# Designing a minibinder against a bacterial ParB/Sulfiredoxin domain-containing protein

The target is a bacterial ParB/Sulfiredoxin domain-containing protein.

Target sequence: MLKLIEITKIRPNNWFINREKLDKVRKALERGTELPPVLVTEIDAELALIDGHSRAFAAFERGETHVLAEILDIDKIEGSRALYEHIHREGSNIGVNTIADLASRIVEPDEHRRLWIGYCESWLDENEREQLRASEKARNTS

Starting binder sequence: MDRLYRDARALMDGPEGDLFYELFDILLGEMDFLEAYLQRQGDEAVVRYIFRRLVRFFERRARR

Folding the sequences together gives this model.
């Protein structure tokens, strides 16, 4: 479902923006390039931005109030549902609740790799280990 | 070759091919962790994700 959504109503699901990737989006908008809609899902009755943080932020900083979004059921979206839900729920604890909050989180590519990619990879590795431990425990108690 | 790849190839070889490639680069760069996640499943997963997004985008553009 394709909708124009108020940027203030979308919760980030990425806590950092890679400055180089944002610059590519900024340049495309300066040239008048039509960009694909961002990807949004619903988590805990709130809208969560799954893909397109640079597009949403670039629209925000240009003074736009809405972004075109494709809204999909979380079960239809590639990636880890568990990670998406974790990030969504943890955002308030770290002060990332709106697209505007990302303004202080634009970082260089090497910092983005360490701060964001590394965090997500570590979380997924730990979540996978927890799933394996739970599975083995279930077999051992039968 | 499946339908998604056929449709993407038609766009790449067609009059909007330069735009398709520009948008591919933007979407790939913007995926960040989703790219890293999908690459654990093989490079094809990343490409299929982006092609699916772009094929739908161009279909909607063509209707306008």
């Amino acid at each position: 479902m394709l909708k124009l959504i108020e940027i203030t109503k979308i919760r980030p699901n990425n806590w950092f923006i890679n400055r180089e990737k944002l610059d590519k989006v900024r340049k495309a908008l300066e040239r008048g390039t039509e960009l694909p809609p961002v990807l949004v899902t619903e988590i805990d009755a709130e809208l969560a931005l799954i893909d397109g943080h640079s597009r949403a932020f670039a629209a925000f900083e240009r003074g736009e109030t809405h972004v075109l979004a494709e809204i999909l059921d979380i079960d239809k979206i590639e990636g880890s549902r568990a990670l998406y839900e974790h990030i969504h729920r943890e955002g308030s604890n770290i002060g990332v609740n709106t697209i505007a909050d990302l303004a202080s989180r634009i970082v260089e590519p090497d910092e983005h790799r360490r701060l964001w990619i590394g965090y997500c990879e570590s979380w997924l590795d730990e979540n996978e280990r927890e799933q394996l431990r739970a599975s083995e425990k279930a077999r051992n108690t039968s | 070759m499946d339908r998604l790849y056929r449709d993407a190839r038609a766009l790449m070889d067609g009059p909007e091919g330069d735009l398709f490639y520009e948008l591919f680069d933007i979407l790939l760069g913007e995926m960040d962790f989703l790219e890293a996640y999908l690459q654990r499943q093989g490079d094809e997963a990343v490409v299929r994700y982006i092609f699916r997004r772009l094929v739908r985008f161009f279909e909607r553009r063509a209707r306008r």

All structures and changes in binding described here come from prediction, not from experiment.

## Helix 3 and its neighbouring helices

The first mutant carries Y37V in helix 3 of the binder, and predicted affinity decreases sharply. Y37 rests against target G79, S80 and L124, whereas the valine mutant cannot be placed on the target with confidence. The starting design may depend on the large ring to anchor this helix, and it remains the parent sequence.

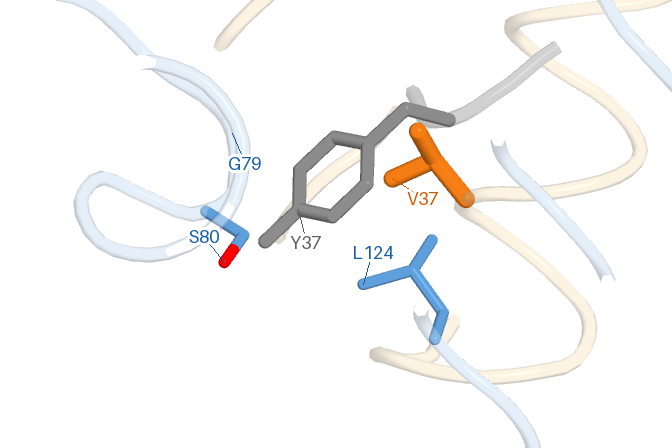
Y37V beside target G79, S80 and L124, with the old side chain gray, the new one orange and target residues blue. Each close-up shows one of several predicted models, with close polar atoms joined by dashes; the text follows the consensus of the predictions, so the two can differ.

With L23F+L27G+F57H, the modelled interface deteriorates. All three original side chains, two in helix 2 and one in helix 4, lie against target P36. F23 extends its reach to target T33 and L35, but G27 makes no lasting contact, and H57 keeps P36 while losing target E34 and L35. Thinner hydrophobic cover on this loop is a plausible cause, though the mutations cannot be judged separately.

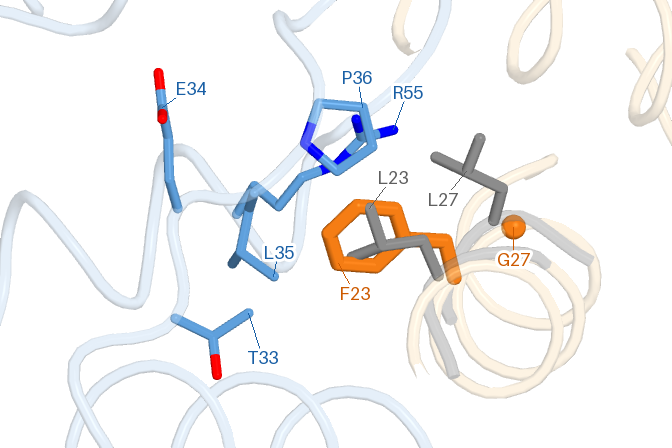
L23F and L27G near target T33, E34, L35, P36 and R55.

I26F, in helix 2, causes a large decrease in predicted affinity. The isoleucine only grazes target K24, V25, A28 and L35, and with phenylalanine no reliable binding mode emerges. Light contact need not mean spare room: the rigid ring may simply not fit.

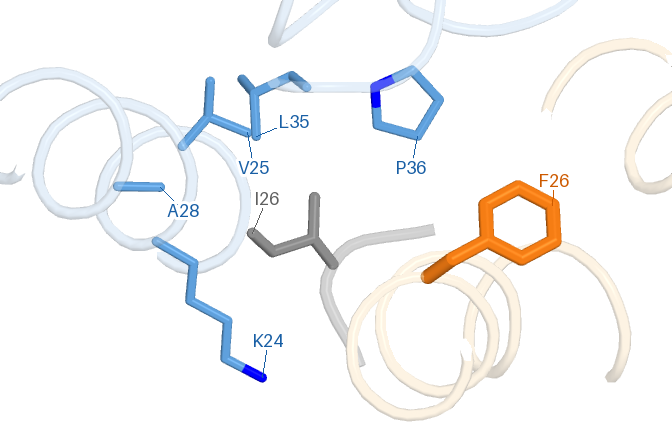
I26F laid onto the parent's pose, near target K24, V25, A28 and L35.

The modelled interface deteriorates greatly with Y37L. Leucine is larger than valine, yet it too leaves the pose uncertain. In this parent sequence, neither aliphatic residue seems able to stand in for the tyrosine against target G79, S80 and L124.

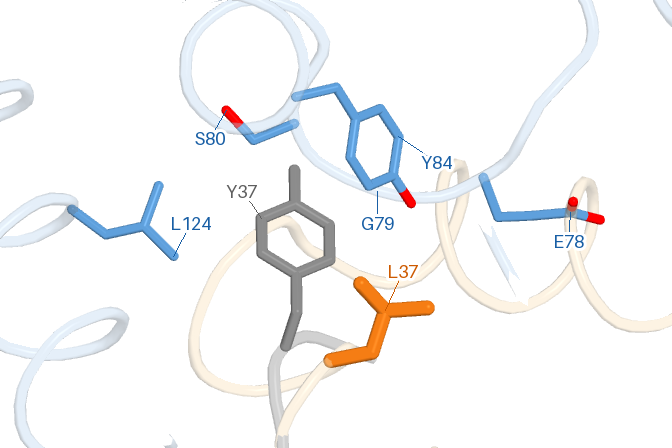
Y37L laid onto the parent's pose, near target G79, S80, Y84 and L124.

Predicted affinity decreases for E22Y+D32E+R53A. In helix 2, Y22 trades a salt bridge to target R31 for packing on target A28 and T33. In the loop before helix 3, E32 keeps a hydrogen bond to target N14 and adds others to target H53 and S54, but gives up the salt bridge to target K21. In helix 4, A53 cannot pair with target E70. The lost charge pairs may together outweigh the new contacts.

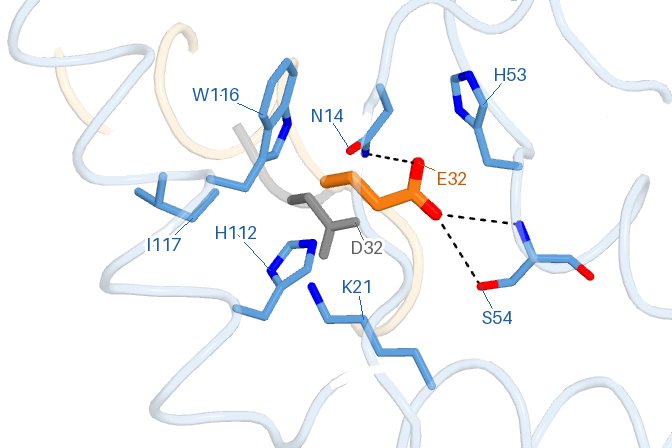
D32E among target N14, K21, H53, S54 and H112.

## The start of helix 3 and the face of helix 4

F33P improves the modelled interface. At the start of helix 3, F33 touches target L83, I117, C120, E121 and L124. Proline keeps L83 and C120 and otherwise shifts to target Y84, I87 and W116, while binder D32 gains packing on target W116 and I117. Proline suits the first turn of a helix, where its missing amide hydrogen costs little, and its compact ring probably nestles well among these hydrophobic side chains. This mutant becomes the parent sequence.

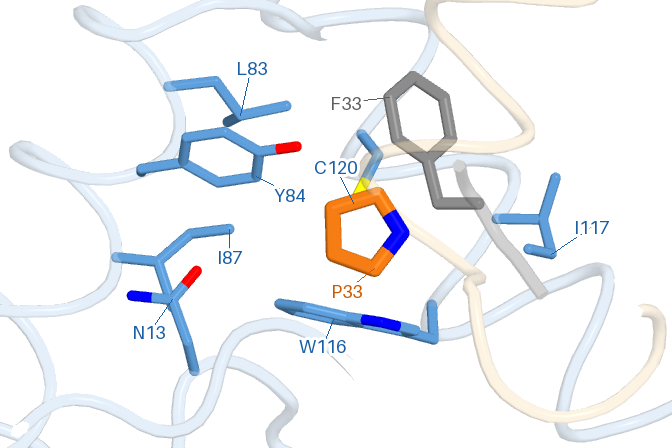
F33P among target L83, Y84, I87, W116 and C120.

For D25A+R53K+R64Q, predicted affinity decreases steeply. Each mutation removes a salt bridge: binder D25 to target K24, R53 to target E70, and the terminal R64 to target E34. Even K53, which keeps the positive charge, only brushes target P37, L39 and D51. Binder D32 also loses its hydrogen bond to target N14. The charge pairs appear to matter collectively, but their individual shares are unknown.

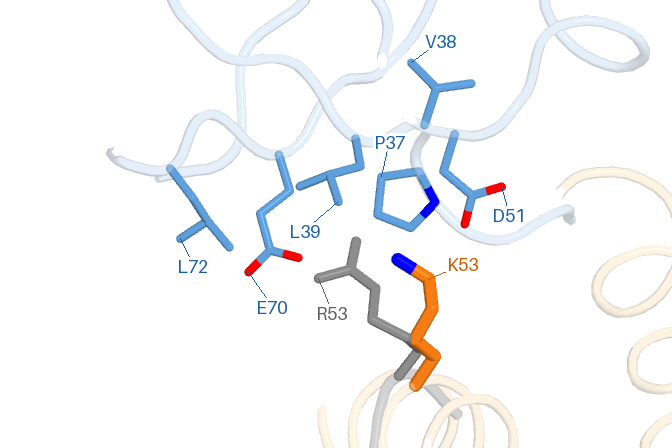
R53K near target P37, L39, D51 and E70.

R61Y alone makes the modelled interface deteriorate severely. In helix 4, R61 forms a salt bridge with target E34. Tyrosine still lies against that glutamate but cannot complement its charge, which suggests that the ionic pairing matters more here than contact alone.

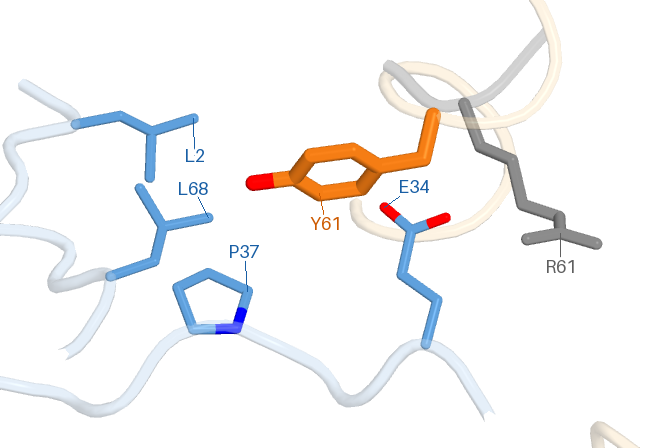
R61Y beside target E34, with L2, P37 and L68.

Adding a hydroxyl through F57Y decreases predicted affinity. F57 covers target E34, L35 and P36; tyrosine hydrogen-bonds to the backbone of E34 but packs only against P36. Binder R53 also switches from target E70 to D51, bringing it near the like charge of target R55. As with the earlier histidine, a more polar ring covers less of this loop, and the new hydrogen bond apparently fails to compensate.

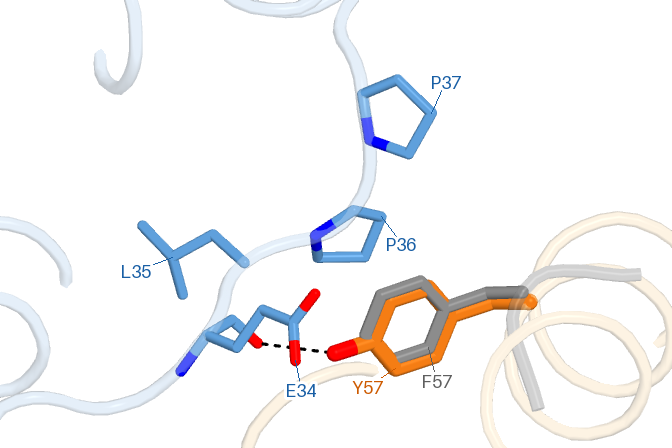
F57Y against target E34, L35, P36 and P37.

## Where the loop enters helix 3

With P33L, the modelled interface deteriorates. Leucine touches the same target residues as proline, namely L83, Y84, I87, W116 and C120, so those contacts do not explain the result, although binder I26 does slip off target V25. Since proline outperforms both phenylalanine and leucine, its advantage may lie in its compact shape or constrained backbone. P33 stays.

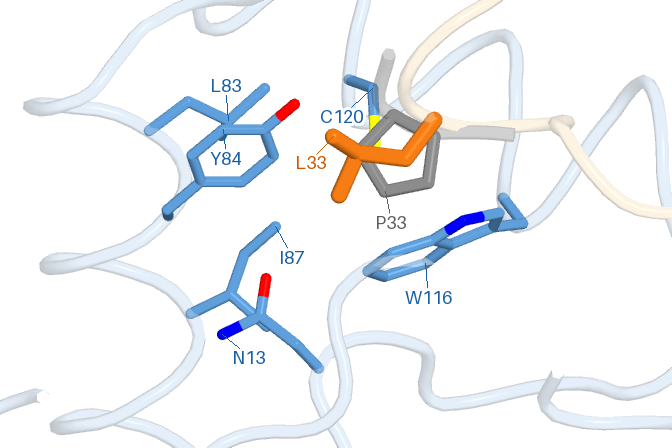
P33L among target L83, Y84, I87, W116 and C120.

D32Y leaves predicted affinity essentially unchanged. The aspartate hydrogen-bonds to target N14 and H112 and lies against H112 and target W116 and I117. Tyrosine retains I117 and bonds to N14 through its own backbone. Elsewhere, binder L38 gains contact with target E78 while binder L27 leaves target P36. Gains and losses seem to balance, and the parent sequence keeps D32.

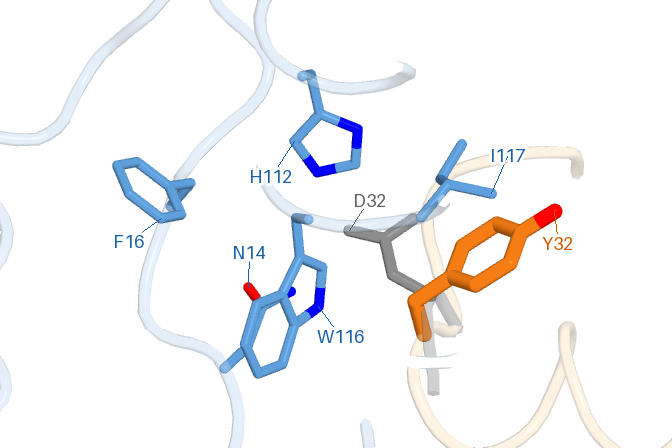
D32Y near target N14, H112, W116 and I117.

Predicted affinity increases with L34P. The leucine lies against the acidic target E78, whereas proline meets the more suitable hydrophobic surface of target I50 and Y84. The preceding loop rearranges too: binder M31 packs against target I117 and makes a backbone hydrogen bond to target W116, as binder D32 leaves those residues and target H112. Consecutive prolines may stiffen the entry to helix 3 in a favorable shape. L34P joins F33P in the parent sequence.

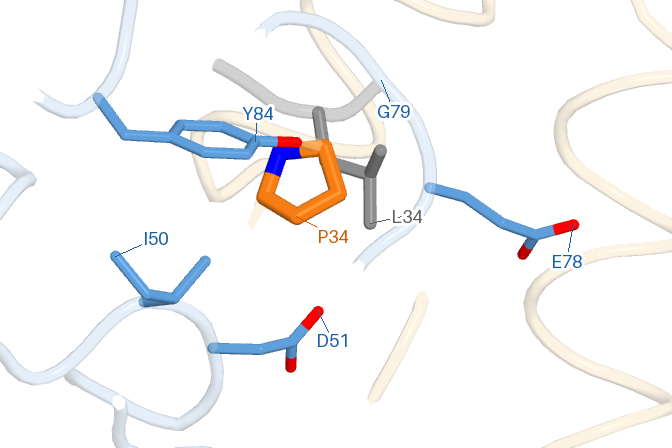
L34P near target I50, D51, E78 and Y84.

## The connecting loop and its surroundings

E30P brings a large decrease in predicted affinity. In the loop between helices 2 and 3, E30 lies along target G52, S54 and R55, hydrogen-bonds to the backbone of the latter two and forms a salt bridge with R55, though it sits near the like charge of target D51. Proline instead touches target I117, and binder D25, I26 and L27 lose contacts with target K21, V25 and P36, respectively. Such widespread change suggests that proline here forces the loop into an unsuitable shape.

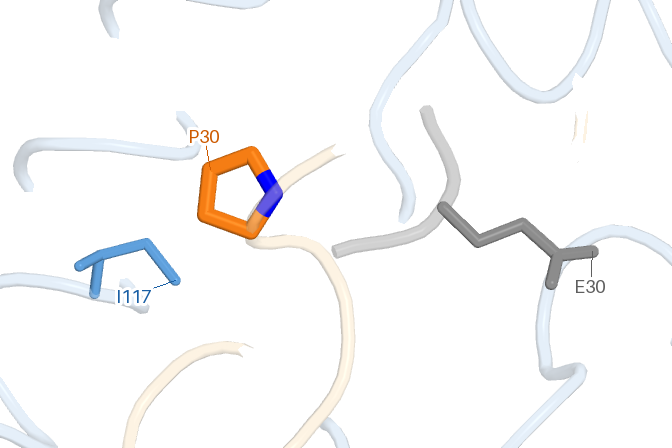
E30P near target I117, with the old binder laid onto the new pose.

The modelled interface deteriorates when G29T is introduced next door. Glycine scarcely reaches target N18 and K21. Threonine packs against K21, but binder D25 loses its salt bridge to that lysine, and binder I26 and L27 leave target V25 and R55. The turn probably needs the backbone freedom of glycine.

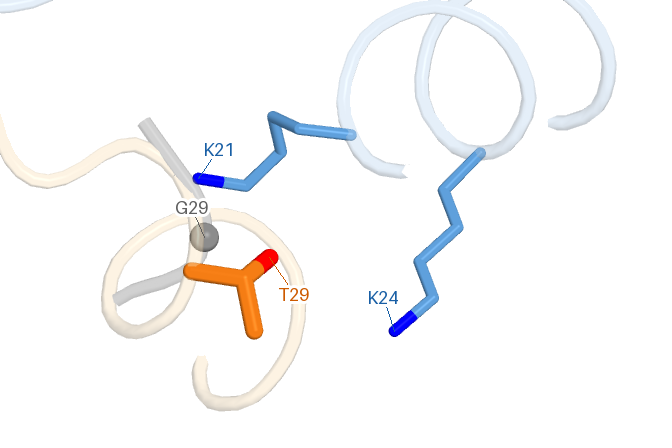
G29T beside target K21 and K24.

D32L decreases predicted affinity. In the current parent sequence, D32 hydrogen-bonds to target N14 and H53 and to the backbone of target G52 and H53, despite the nearby negative charge of target D51. Leucine abandons this network to lie against target H112, W116 and I117. Tyrosine was tolerated before L34P, so the aspartate may have become more valuable once the loop rearranged.

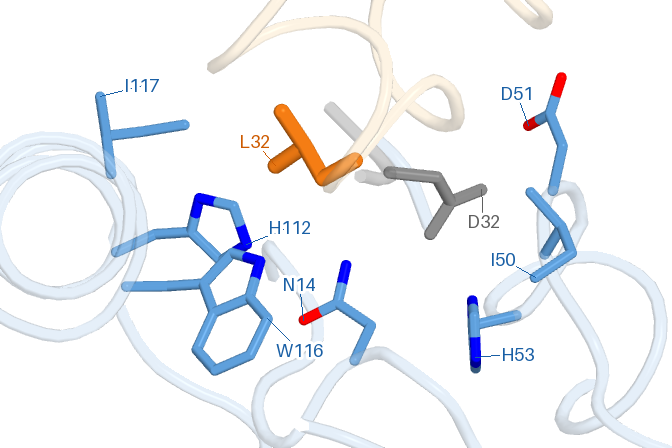
D32L among target N14, D51, H53, H112, W116 and I117.

In the mutant M12R+E30P+I50V, the modelled interface deteriorates. Binder positions 12, in helix 1, and 50, in helix 4, make no consistent target contact before or after mutation. P30 again exchanges the glutamate's polar bonds for contact with target I117, making it the likely cause. The loss is milder than with E30P alone; binder M31 now reaches target N18 and K21, but how the two additional mutations soften the effect is unclear. E30 is retained.

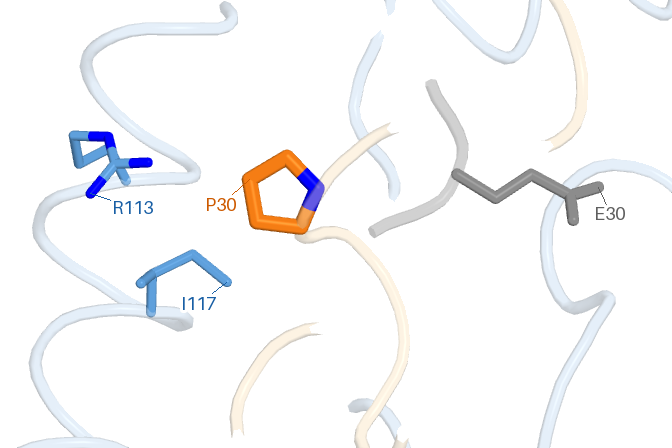
E30P near target R113 and I117, with the old binder laid onto the new pose.

E30V+A36I+Y37V increases predicted affinity. V30 gives up the bonds to target S54 and R55, escapes the like charge of target D51 and packs against target K21, which also gains hydrogen bonds from the backbone of binder D25 and L28. In helix 3, A36 touches only target C120, while isoleucine adds target W116 and I117. V37 keeps the tyrosine's partners, target G79, S80 and L124.

Y37V was very damaging in the starting design, so its effect appears to depend on context. Perhaps the two prolines and I36 now anchor the helix well enough for a smaller residue to serve. No single mutation can be credited, and all three pass into the parent sequence.

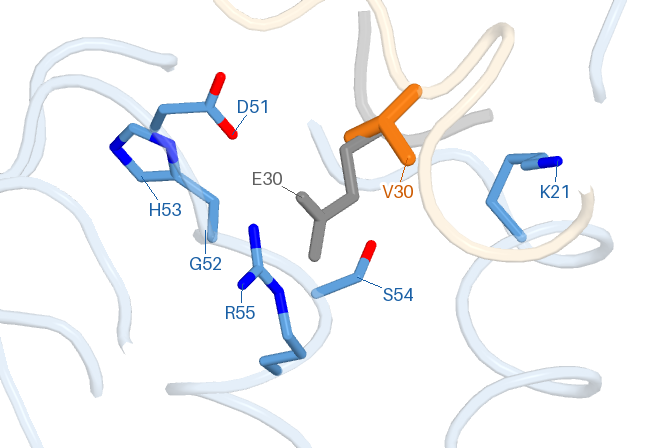
E30V near target K21, D51, G52, S54 and R55.

With I26V+L27H+D32A, predicted affinity decreases markedly. V26 packs against target K24, and H27 meets target P36 and hydrogen-bonds to target R55, where both original residues made only glancing contacts. A32, however, loses the whole network with target N14, G52 and H53, and binder V30 and M31 lose their links to target K21 and W116. Removing the aspartate is a plausible cause, consistent with D32L, but this mutant does not isolate it.

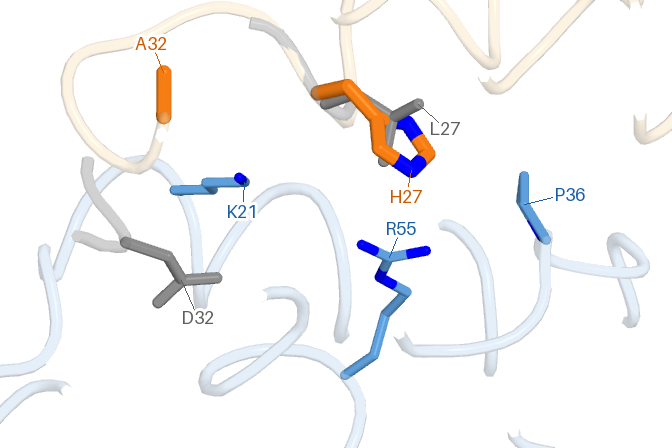
D32A and L27H with target K21, P36 and R55, the old binder laid onto the new pose.

## What the target wants from a binder

The best design carries E30V+F33P+L34P+A36I+Y37V. Its interface is modelled with confidence, and its predicted affinity is far higher than that of the starting design.

Final binder sequence: MDRLYRDARALMDGPEGDLFYELFDILLGVMDPPEIVLQRQGDEAVVRYIFRRLVRFFERRARR

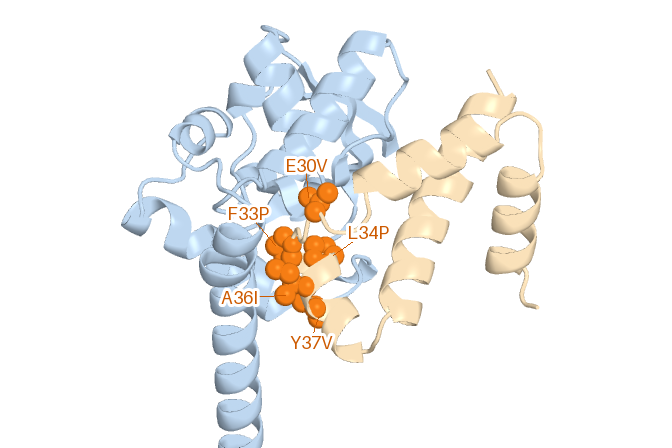
The final complex, with the target pale blue, the binder pale orange and side chains that differ from the start as orange spheres.

The predictions favor compact, hydrophobic residues at the start of helix 3. Prolines at binder positions 33 and 34 have the clearest support, each improving the modelled interface as a single mutation, and together they cover target I50, Y84, I87 and W116. Binder I36 extends this patch over target I117 and C120. At binder position 37, valine works with these neighbours and V30, whereas the starting design needs its tyrosine.

In the preceding loop, the predictions favor glycine at binder position 29 and, once both prolines are present, aspartate at 32 to bond with target N14, G52 and H53. Position 30 accepts glutamate or, in the final combination, valine, but proline should be avoided there.

Along the flanking helices, the models favor nonpolar cover of target L35 and P36 by binder L23 and F57, surrounded by complementary charges. Binder R61 against target E34 is the best-supported pair. The final model also pairs binder E22 and D25 with target R31 and K24, binder R40 with target D125 and E128, and binder R52 and R56 with target E78 and E70, although none of these is tested alone. The predictions argue against a bulky ring at binder position 26, a polar ring at 57, and exchanging salt bridges for neutral contacts on these helices.